The target was a DUF4365 domain-containing protein from Kibdelosporangium philippinense.

Target sequence: MKKQRYRGEGVVSPVGEAELNHQGRYGESYFHALATAAGAVATARKGGDDIEGTDFYVSLPREVRGVRYPKIEVQVKTASAPHLSADGSVWKFRGLDEVQFNDLAGEYQLPHFLVMIAVPSDHGDYACVTDKALELRHVGYWLSLATHQRIVDPSRKRKVTVDIPVDNRLTVESLLSMFDLDSGDVSMPAAQLHSGGTL

Starting minibinder sequence: SIDFVKEFMSRDIKTPEDFDELLEDLKEFLEEVEENGEKLDNTDDEFDAFFIFLDDHVEDFDLDDDIEREVDRLVDRIMSLR

Modelled complex:
């Protein structure tokens, strides 16, 4: 009658879920540290209103192109074994369900970005303290979905594969560029130490 | 090589039991590929279409979270064999 071999054999491991929660929290801390290093203020989005579900509200406490305190919204995801496309030009990231994809897709008053942090599979390797630095491993990548169309009747049970260019490395400089900053086009006077002049 | 995407996507999946059989056959296929040290040579578009196909059946049959996660694990396993 109800003999479902796959269902009885496909048991979800409770340990795997706890480690995924740890991985996600690490990725958010990684992003927060990088945003702080860039001079931005990343505020975790909390509260009972989850209609637009990005993880961070990120602001720059300065003026850019006549706009004071420009802001963006960022969704942070992690991948412990991200997969390249056949030609190696993009990461084939499948960590968004259709609802999450729609929360990033299309144009918004505040720009929305996806950040994928590639992390070690072993959480014991996340951080290393040396004589000179705290190393947080490994590399983040960013993607704008502003040009993507939203999916009709989105489902939390369906995933969307997005192509994240390998060249879209998350750095201090690329994070600042998310606020539509051009190299050398900065209205901030004394703090113009950003990527535009010294890369 | 045999185009497993076309073979599995051509199946007549009408019930959750049909889908369970597909997933079991897929696991057996992947086990064979891994044991032989082989790679899957499908295109990115073929893989994407296959993953959509799997997800559509999870949605259509309203399958539980356990099966959804098993599909996600199978997708990761496929991607590691590229």
């Amino acid at each position: 009658m109800k003999k479902q071999r796959y269902r009885g054999e496909g048991v979800v491991s409770p340990v795997g879920e706890a480690e995924l929660n740890h991985q996600g929290r690490y990725g958010e801390s990684y992003f927060h540290a990088l945003a702080t290093a860039a001079g931005a203020v990343a505020t975790a989005r909390k509260g009972g209103d989850d209609i637009e579900g990005t993880d961070f509200y990120v602001s720059l406490p300065r003026e850019v192109r006549g706009v004071r305190y420009p802001k963006i919204e960022v969704q942070v995801k992690t991948a412990s074994a991200p997969h390249l496309s056949a030609d190696g030009s993009v990461w084939k990231f499948r960590g968004l369900d259709e609802v999450q994809f729609n929360d990033l897709a299309g144009e918004y008053q505040l720009p929305h970005f996806l950040v994928m942090i590639a992390v070690p599979s072993d959480h014991g390797d996340y951080a290393c303290v040396t004589d000179k630095a705290l190393e947080l491993r490994h590399v983040g990548y960013w993607l704008s979905l502003a040009t993507h169309q939203r999916i009709v009747d989105p489902s939390r049970k369906r995933k969307v594969t997005v192509d994240i260019p390998v060249d879209n490395r998350l750095t201090v400089e690329s994070l600042l560029s998310m606020f539509d900053l051009d190299s050398g086009d900065v209205s901030m006077p004394a703090a113009q130490l950003h990527s535009g002049g010294t890369l | 090589s045999i185009d497993f995407v076309k073979e599995f996507m051509s199946r007549d999946i009408k019930t959750p039991e049909d889908f369970d059989e597909l997933l079991e056959d897929l696991k057996e296929f992947l086990e064979e590929v891994e044991e032989n040290g082989e790679k899957l040579d499908n295109t990115d578009d073929e893989f994407d279409a296959f993953f959509i196909f799997l997800d559509d059946h999870v949605e259509d049959f309203d399958l539980d979270d356990d099966i959804e996660r098993e599909v996600d694990r199978l997708v990761d396993r496929i991607m590691s064999l590229r």

Every structure and every change in binding described here was predicted by computation, and none was measured.

## Round 1: Glutamate to valine

The first mutation was Glu59Val, in the binder's helix 3, where the glutamate had hydrogen-bonded to target Ser155. The variant scored above the start and became the working design.

Val59 rested against target Lys157 and Arg158, and binder Asp56 gained a salt bridge to that arginine. Lysine and arginine carry their charges on long hydrocarbon stems, which probably gave the small, nonpolar valine a suitable surface.

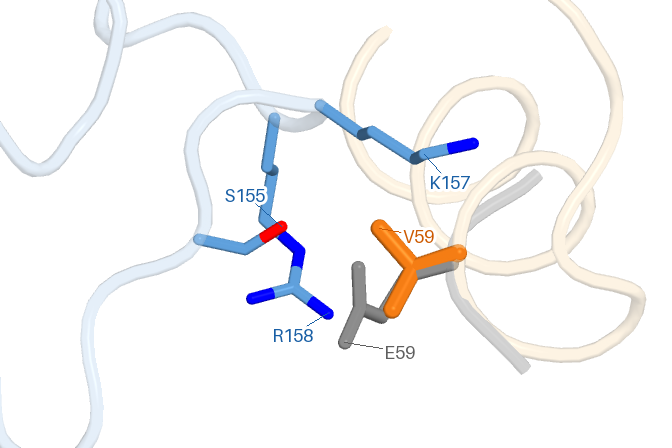
Glu59Val, with the old side chain in gray, the new one in orange, and target Ser155, Lys157 and Arg158 in blue. Dashes in these pictures mark polar contacts in a single prediction; the text follows the consensus of the predictions, so the two can differ.

## Round 2: Aspartate to phenylalanine

Asp55Phe replaced a helix 3 residue that formed a salt bridge with target Arg94, leaned on Arg158 and hydrogen-bonded to the backbone of Lys159. It was expected to reduce affinity sharply and was dropped.

The variant could not be placed reliably on the target. A bulky, uncharged ring can supply neither the salt bridge nor the hydrogen bond, which likely explained the loss.

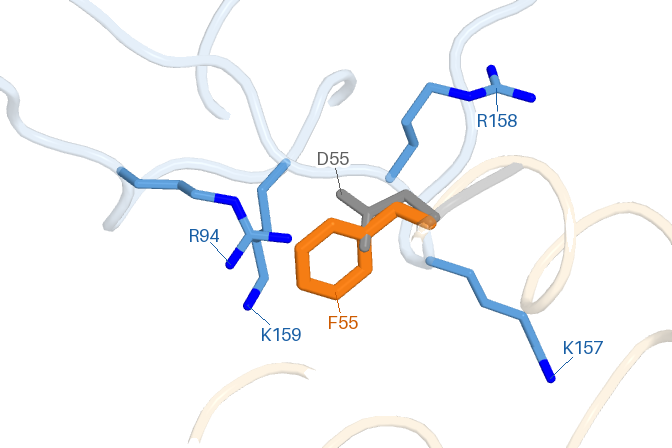
Asp55Phe laid onto the earlier design's pose, beside target Arg94, Lys157, Arg158 and Lys159.

## Round 3: Two helices and a loop

Glu17Leu, Asp44Glu, Asp55Pro and Leu63Gly came together. Glu17, in helix 2, had no stable target partner. In helix 3, Asp44 touched target Ser85 and the Ala86 backbone, while Asp55 held Arg94, Arg158 and Lys159. The loop residue Leu63 hydrogen-bonded through its backbone to target Lys157.

The set scored far below the working design, with no dependable binding arrangement. Proline was a plausible culprit, since it removed the Asp55 charge and tends to break helices, but its effect was not isolated.

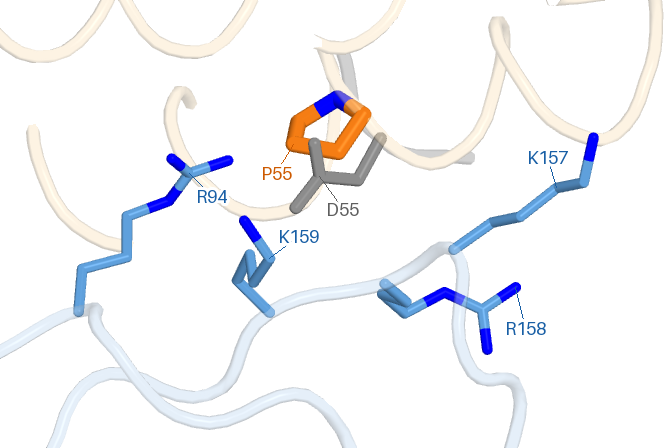
Asp55Pro superimposed on the earlier design's pose, with target Arg94, Lys157, Arg158 and Lys159.

## Round 4: Helix 2 and the tail

Asp20Val changed a helix 2 residue with no lasting target contact. Arg82Lys changed the binder's terminal residue, which hydrogen-bonded to the backbone of target Leu84 and lay against Ser85. Together they were expected to reduce affinity, and neither was kept.

Lys82 preserved the hydrogen bond but left Ser85. The binder shifted, its Asp62 lost a salt bridge to target Lys157, and its Glu68 switched from that lysine to Lys159. Arginine's broader tip may have helped seat the binder, though Val20 could also have been responsible.

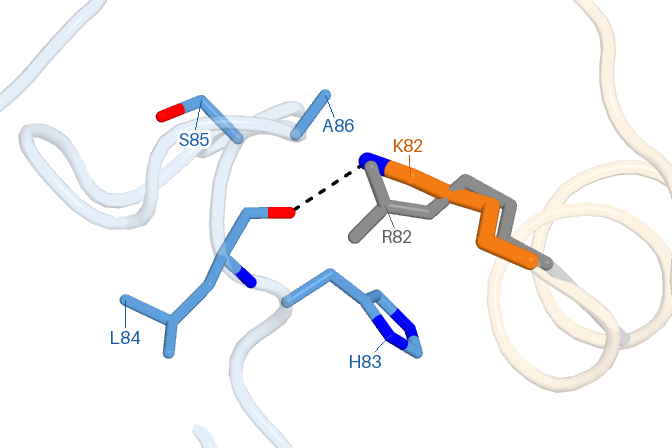
Arg82Lys next to target His83, Leu84, Ser85 and Ala86.

## Round 5: Aspartates in helix 4

Asp72Glu and Asp76His both fell in helix 4. Asp72 formed salt bridges with target Arg94 and Lys159, whereas Asp76 only grazed His83. The pair scored about level with the working design and was not adopted.

Glu72 held Arg94 but lost Lys159, and His76 gained a hydrogen bond to target His83. The gain and loss may have canceled.

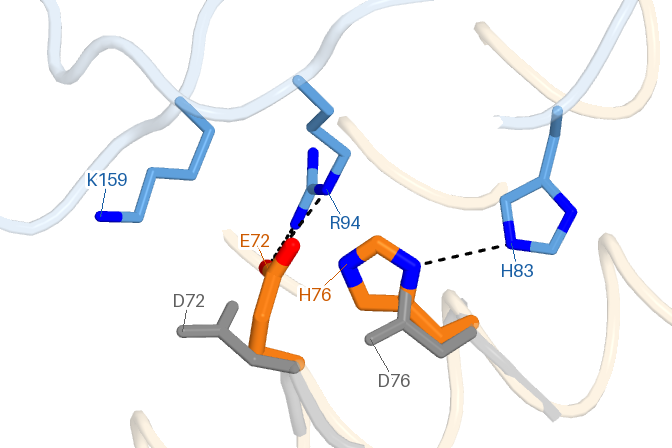
Asp72Glu and Asp76His with target His83, Arg94 and Lys159.

## Round 6: Valine to tryptophan

Val59Trp enlarged the helix 3 side chain that rested on target Lys157 and Arg158. A large reduction in affinity was expected, so valine stayed.

No trustworthy model of the complex emerged. Since valine had improved on glutamate, this spot seemed to welcome a nonpolar group only if it was compact.

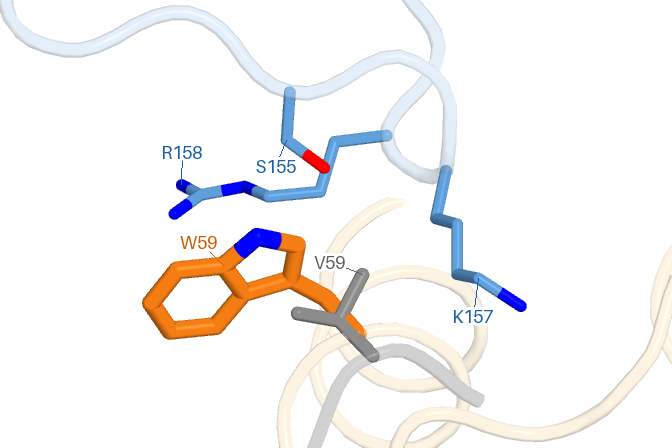
Val59Trp near target Ser155, Lys157 and Arg158.

## Round 7: One longer, one shorter

Asp45Glu lengthened a helix 3 residue with no regular target contact, and Val75Ala shortened a helix 4 residue lying against target Arg94. This pair scored far above the working design and was carried forward.

Glu45 still had no partner and Ala75 still met Arg94, but the binder shifted, and its Asp44 now nestled against target Ala86. The smaller alanine may have allowed a closer fit, although neither mutation was tested alone.

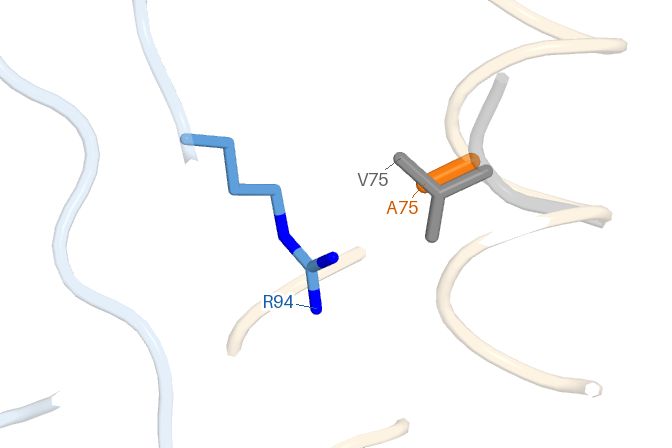
Val75Ala beside target Arg94.

## Round 8: Glutamate to aspartate

Glu24Asp trimmed a helix 2 side chain that had no consistent contact with the target. Predicted affinity was essentially unchanged, and Glu24 remained.

The aspartate found no partner either. With the same charge and no role at the interface, it probably gave the target little to respond to.

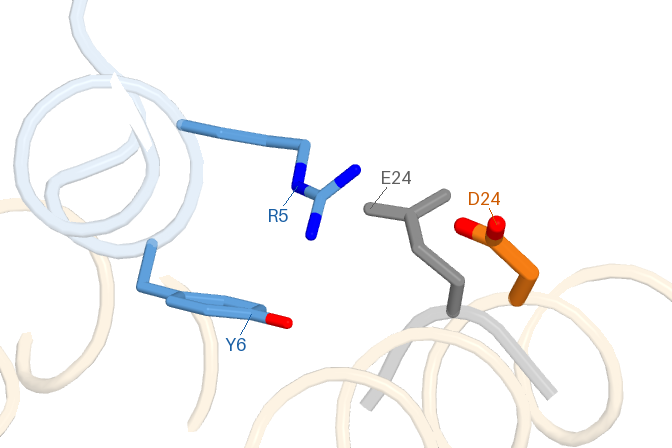
Glu24Asp with target Arg5 and Tyr6.

## Round 9: Changing two charges

Asp56Ala removed the helix 3 acid paired with target Arg158, and Arg82Glu reversed the charge of the tail residue, by now resting on target Ala86. The result scored far below the working design and was discarded.

Its position on the target was too uncertain to read contacts from. Losing the salt bridge, making an already acidic binder's tail negative, or both could have been the cause.

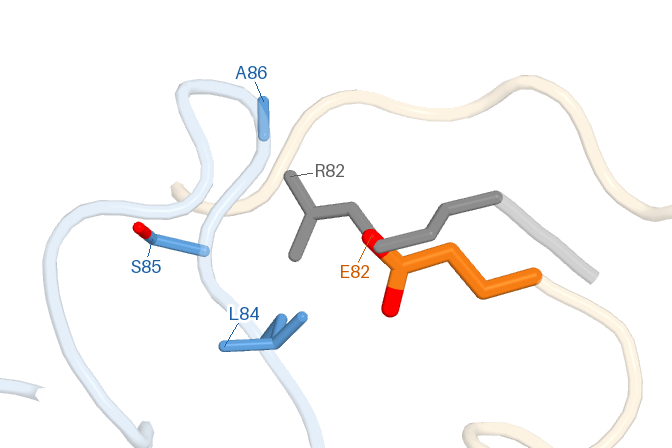
Arg82Glu alongside target Leu84, Ser85 and Ala86.

## Round 10: Charges and nonpolar groups

This round combined Asp20Arg, Leu63Val, Ile67Glu and Met79Phe. Asp20 in helix 2 and Ile67 in helix 4 both touched target Tyr6 at this stage. The loop backbone at Leu63 bonded to target Lys157, and Met79 in helix 4 lay against target His83 and Lys92. The combination was expected to reduce affinity greatly and was set aside.

Val63 and Phe79 kept the same partners, but the binder moved, and neither Arg20 nor Glu67 held Tyr6. Losing that aromatic surface, especially by trading isoleucine for a charged residue, may have contributed.

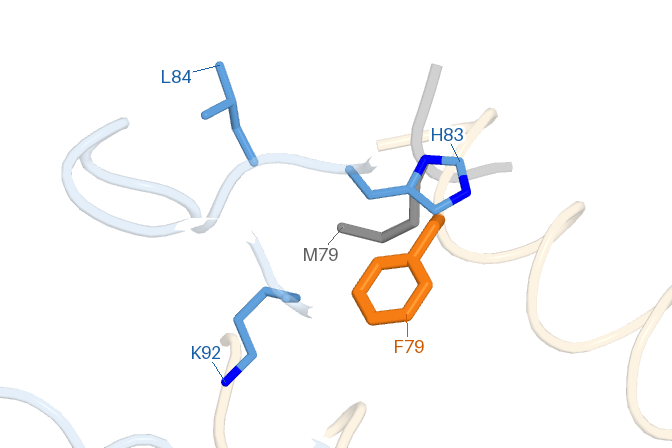
Met79Phe with target His83, Leu84 and Lys92.

## Round 11: From helix 3 to helix 4

The mutations were Phe47Leu and Asp48Glu in helix 3, Asp64Gly in the loop, and Glu68Ile in helix 4. Phe47 and Asp64 had no persistent target contacts. Asp48 formed a salt bridge with target Lys92 and touched Thr161, while Glu68 both lay against and formed a salt bridge with target Lys157. Scoring above the working design, this variant took its place.

In a shifted pose, Glu48 hydrogen-bonded to target Thr161, Ile68 pressed against Lys157, and Gly64 brushed the same lysine. Leu47 stayed out of contact. Nonpolar packing or a more flexible loop may have outweighed the lost salt bridges, but no single mutation could be credited.

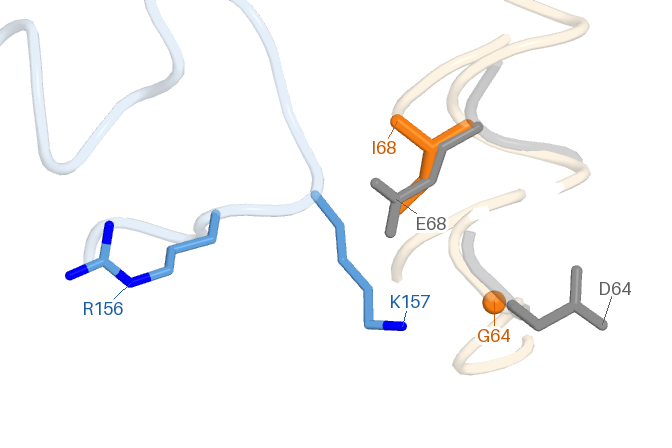
Glu68Ile and Asp64Gly near target Arg156 and Lys157.

## Round 12: Across three helices

Lys27Glu and His57Tyr changed residues in helices 2 and 3 that lacked target partners. With them came Ala75Val, facing target Arg94, and Met79Trp, facing target His83 and Lys92. The variant scored below the working design and was not kept.

Val75 and Trp79 retained those neighbors, and Tyr57 found none. The binder shifted, Glu27 gained a salt bridge to target Arg7, and Glu48 exchanged its bond to target Thr161 for a salt bridge to Lys92. Extra bulk on helix 4 may have cost more than the new charge pairs returned.

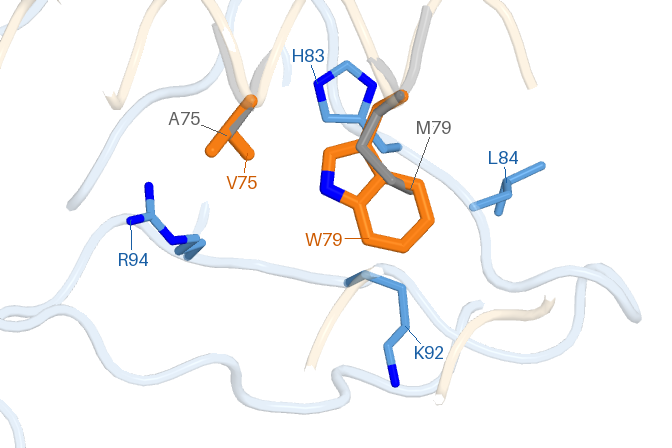
Met79Trp and Ala75Val, with the old binder laid onto the new pose, beside target His83, Leu84, Lys92 and Arg94.

## Round 13: Three amides and an acid

Glu48Gln, Asp55Glu, Met79Gln and Arg82Asn all altered interface residues. On the target, Glu48 contacted Thr161; Asp55 engaged Arg94, Arg158 and Lys159; Met79 met His83 and Lys92; and Arg82 reached Leu84 and Ala86. The set was expected to reduce affinity steeply, so the working design stood.

Gln48 kept its hydrogen bond. Glu55 held the arginines but lost the Lys159 backbone, Gln79 lost Lys92, and Asn82 had no firm contact. Packing by binder Asp44, Val59 and Ala75 also receded. The damage was probably shared, though Glu55 hinted that length mattered there as well as charge.

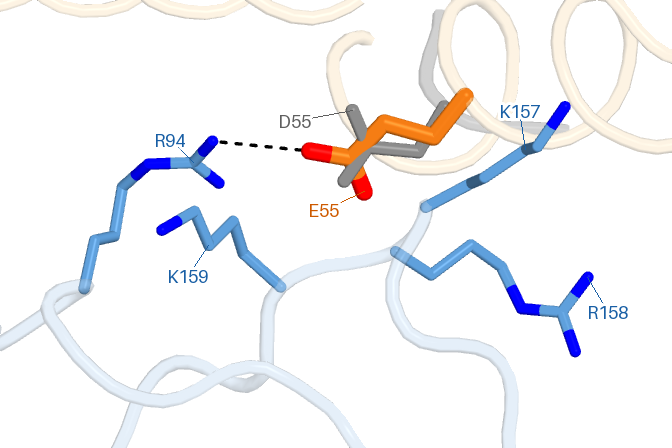
Asp55Glu among target Arg94, Lys157, Arg158 and Lys159.

## Round 14: Aspartate to glutamine

Asp62Gln neutralized a loop residue that formed a salt bridge with target Lys157. It scored about the same as the working design, which kept Asp62.

Gln62 only skimmed the lysine. The salt bridge apparently added little, perhaps because water competes well for charges on loops.

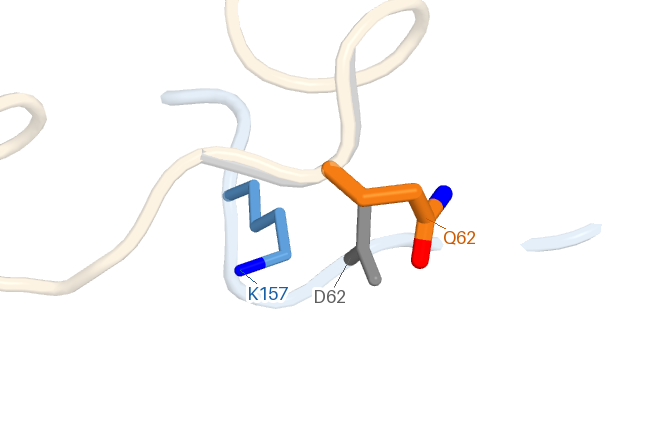
Asp62Gln and target Lys157, with the old binder laid onto the new pose.

## Round 15: Redistributing bulk

Phe51Leu in helix 3 joined Ala75Val, Met79Trp and Ser80Asp in helix 4. Phe51 and Ala75 both sat against target Arg94, Met79 met target His83 and Lys92, and Ser80 lightly touched His83. This variant scored far below the working design and was dropped.

Leu51 hardly reached Arg94, while the other new residues kept their predecessors' contacts. Binder Asp62 gained a backbone hydrogen bond to target Lys157. Binder Glu48 again left Thr161 for Lys92, this time coming near the like charge of target Asp163.

Round 12 had shared Val75 and Trp79 but suffered less. That pointed to the loss of the Phe51 ring, a natural partner for arginine, although the variants differed elsewhere too.

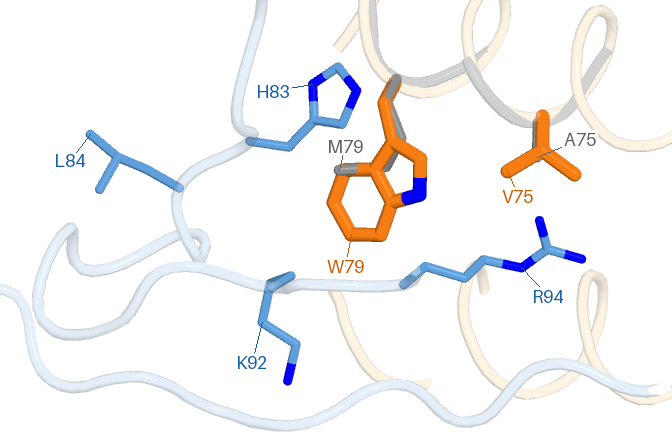
Met79Trp and Ala75Val near target His83, Leu84, Lys92 and Arg94, with the old binder superimposed on the new pose.

## Round 16: Glutamate to asparagine

Glu48Asn put a shorter, neutral side chain at the helix 3 position that hydrogen-bonded to target Thr161. No appreciable change in affinity was expected, and Glu48 was retained.

Asn48 made the same hydrogen bond, although binder Asp44 lost its packing against target Ala86. A polar group seemed sufficient here, even without a charge.

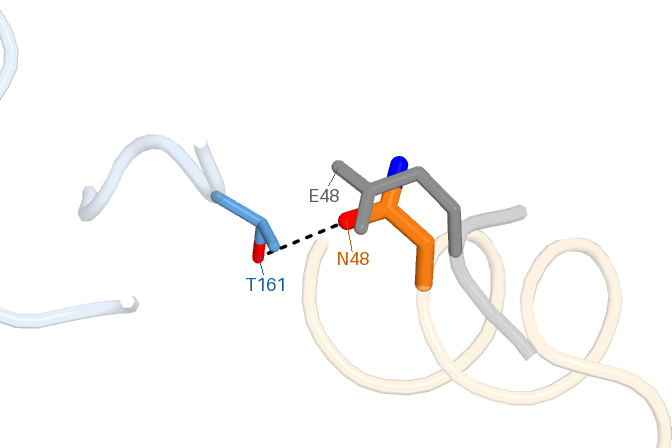
Glu48Asn beside target Thr161.

## The resulting design

The best design came from round 11 and scored far above the start, with a confidently predicted interface. It carried Asp45Glu, Phe47Leu, Asp48Glu, Glu59Val, Asp64Gly, Glu68Ile and Val75Ala.

Final sequence: SIDFVKEFMSRDIKTPEDFDELLEDLKEFLEEVEENGEKLDNTDEELEAFFIFLDDHVVDFDLGDDIIREVDRLADRIMSLR

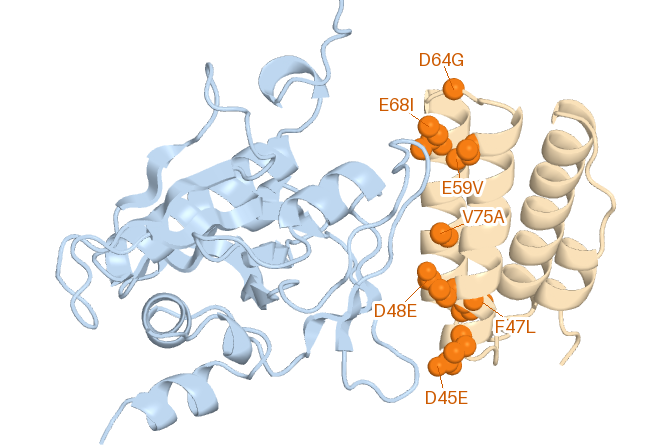
The whole final complex, with the target in pale blue, the binder in pale orange, and side chains that differ from the start as orange spheres.

## What the predictions favored

Helices 3 and 4 carried most of the interface, meeting the target's basic residues with both acids and nonpolar groups. The predictions favored aspartate at binder position 55, engaging target Arg94 and the Lys159 backbone, supported by Asp56 facing Arg158 and Asp72 facing Arg94 and Lys159. They also favored designs with aromatic Phe51 and small Ala75 against target Arg94, and compact Val59 and nonpolar Ile68 along target Lys157.

Binder Asp44, Asp76, Met79 and Arg82 held the target loop from His83 to Ala86. An acid or an amide served at position 48, opposite target Thr161, and the charge at 62 appeared dispensable.

The clearest things to avoid were large rings at binder positions 55 and 59. Designs that added bulk at 75 and 79, or replaced Phe51, Asp56, Ile67 or Arg82, also scored lower, though those changes were only tried in combinations. Overall, predicted affinity seemed to depend more on side chains that fitted than on extra salt bridges.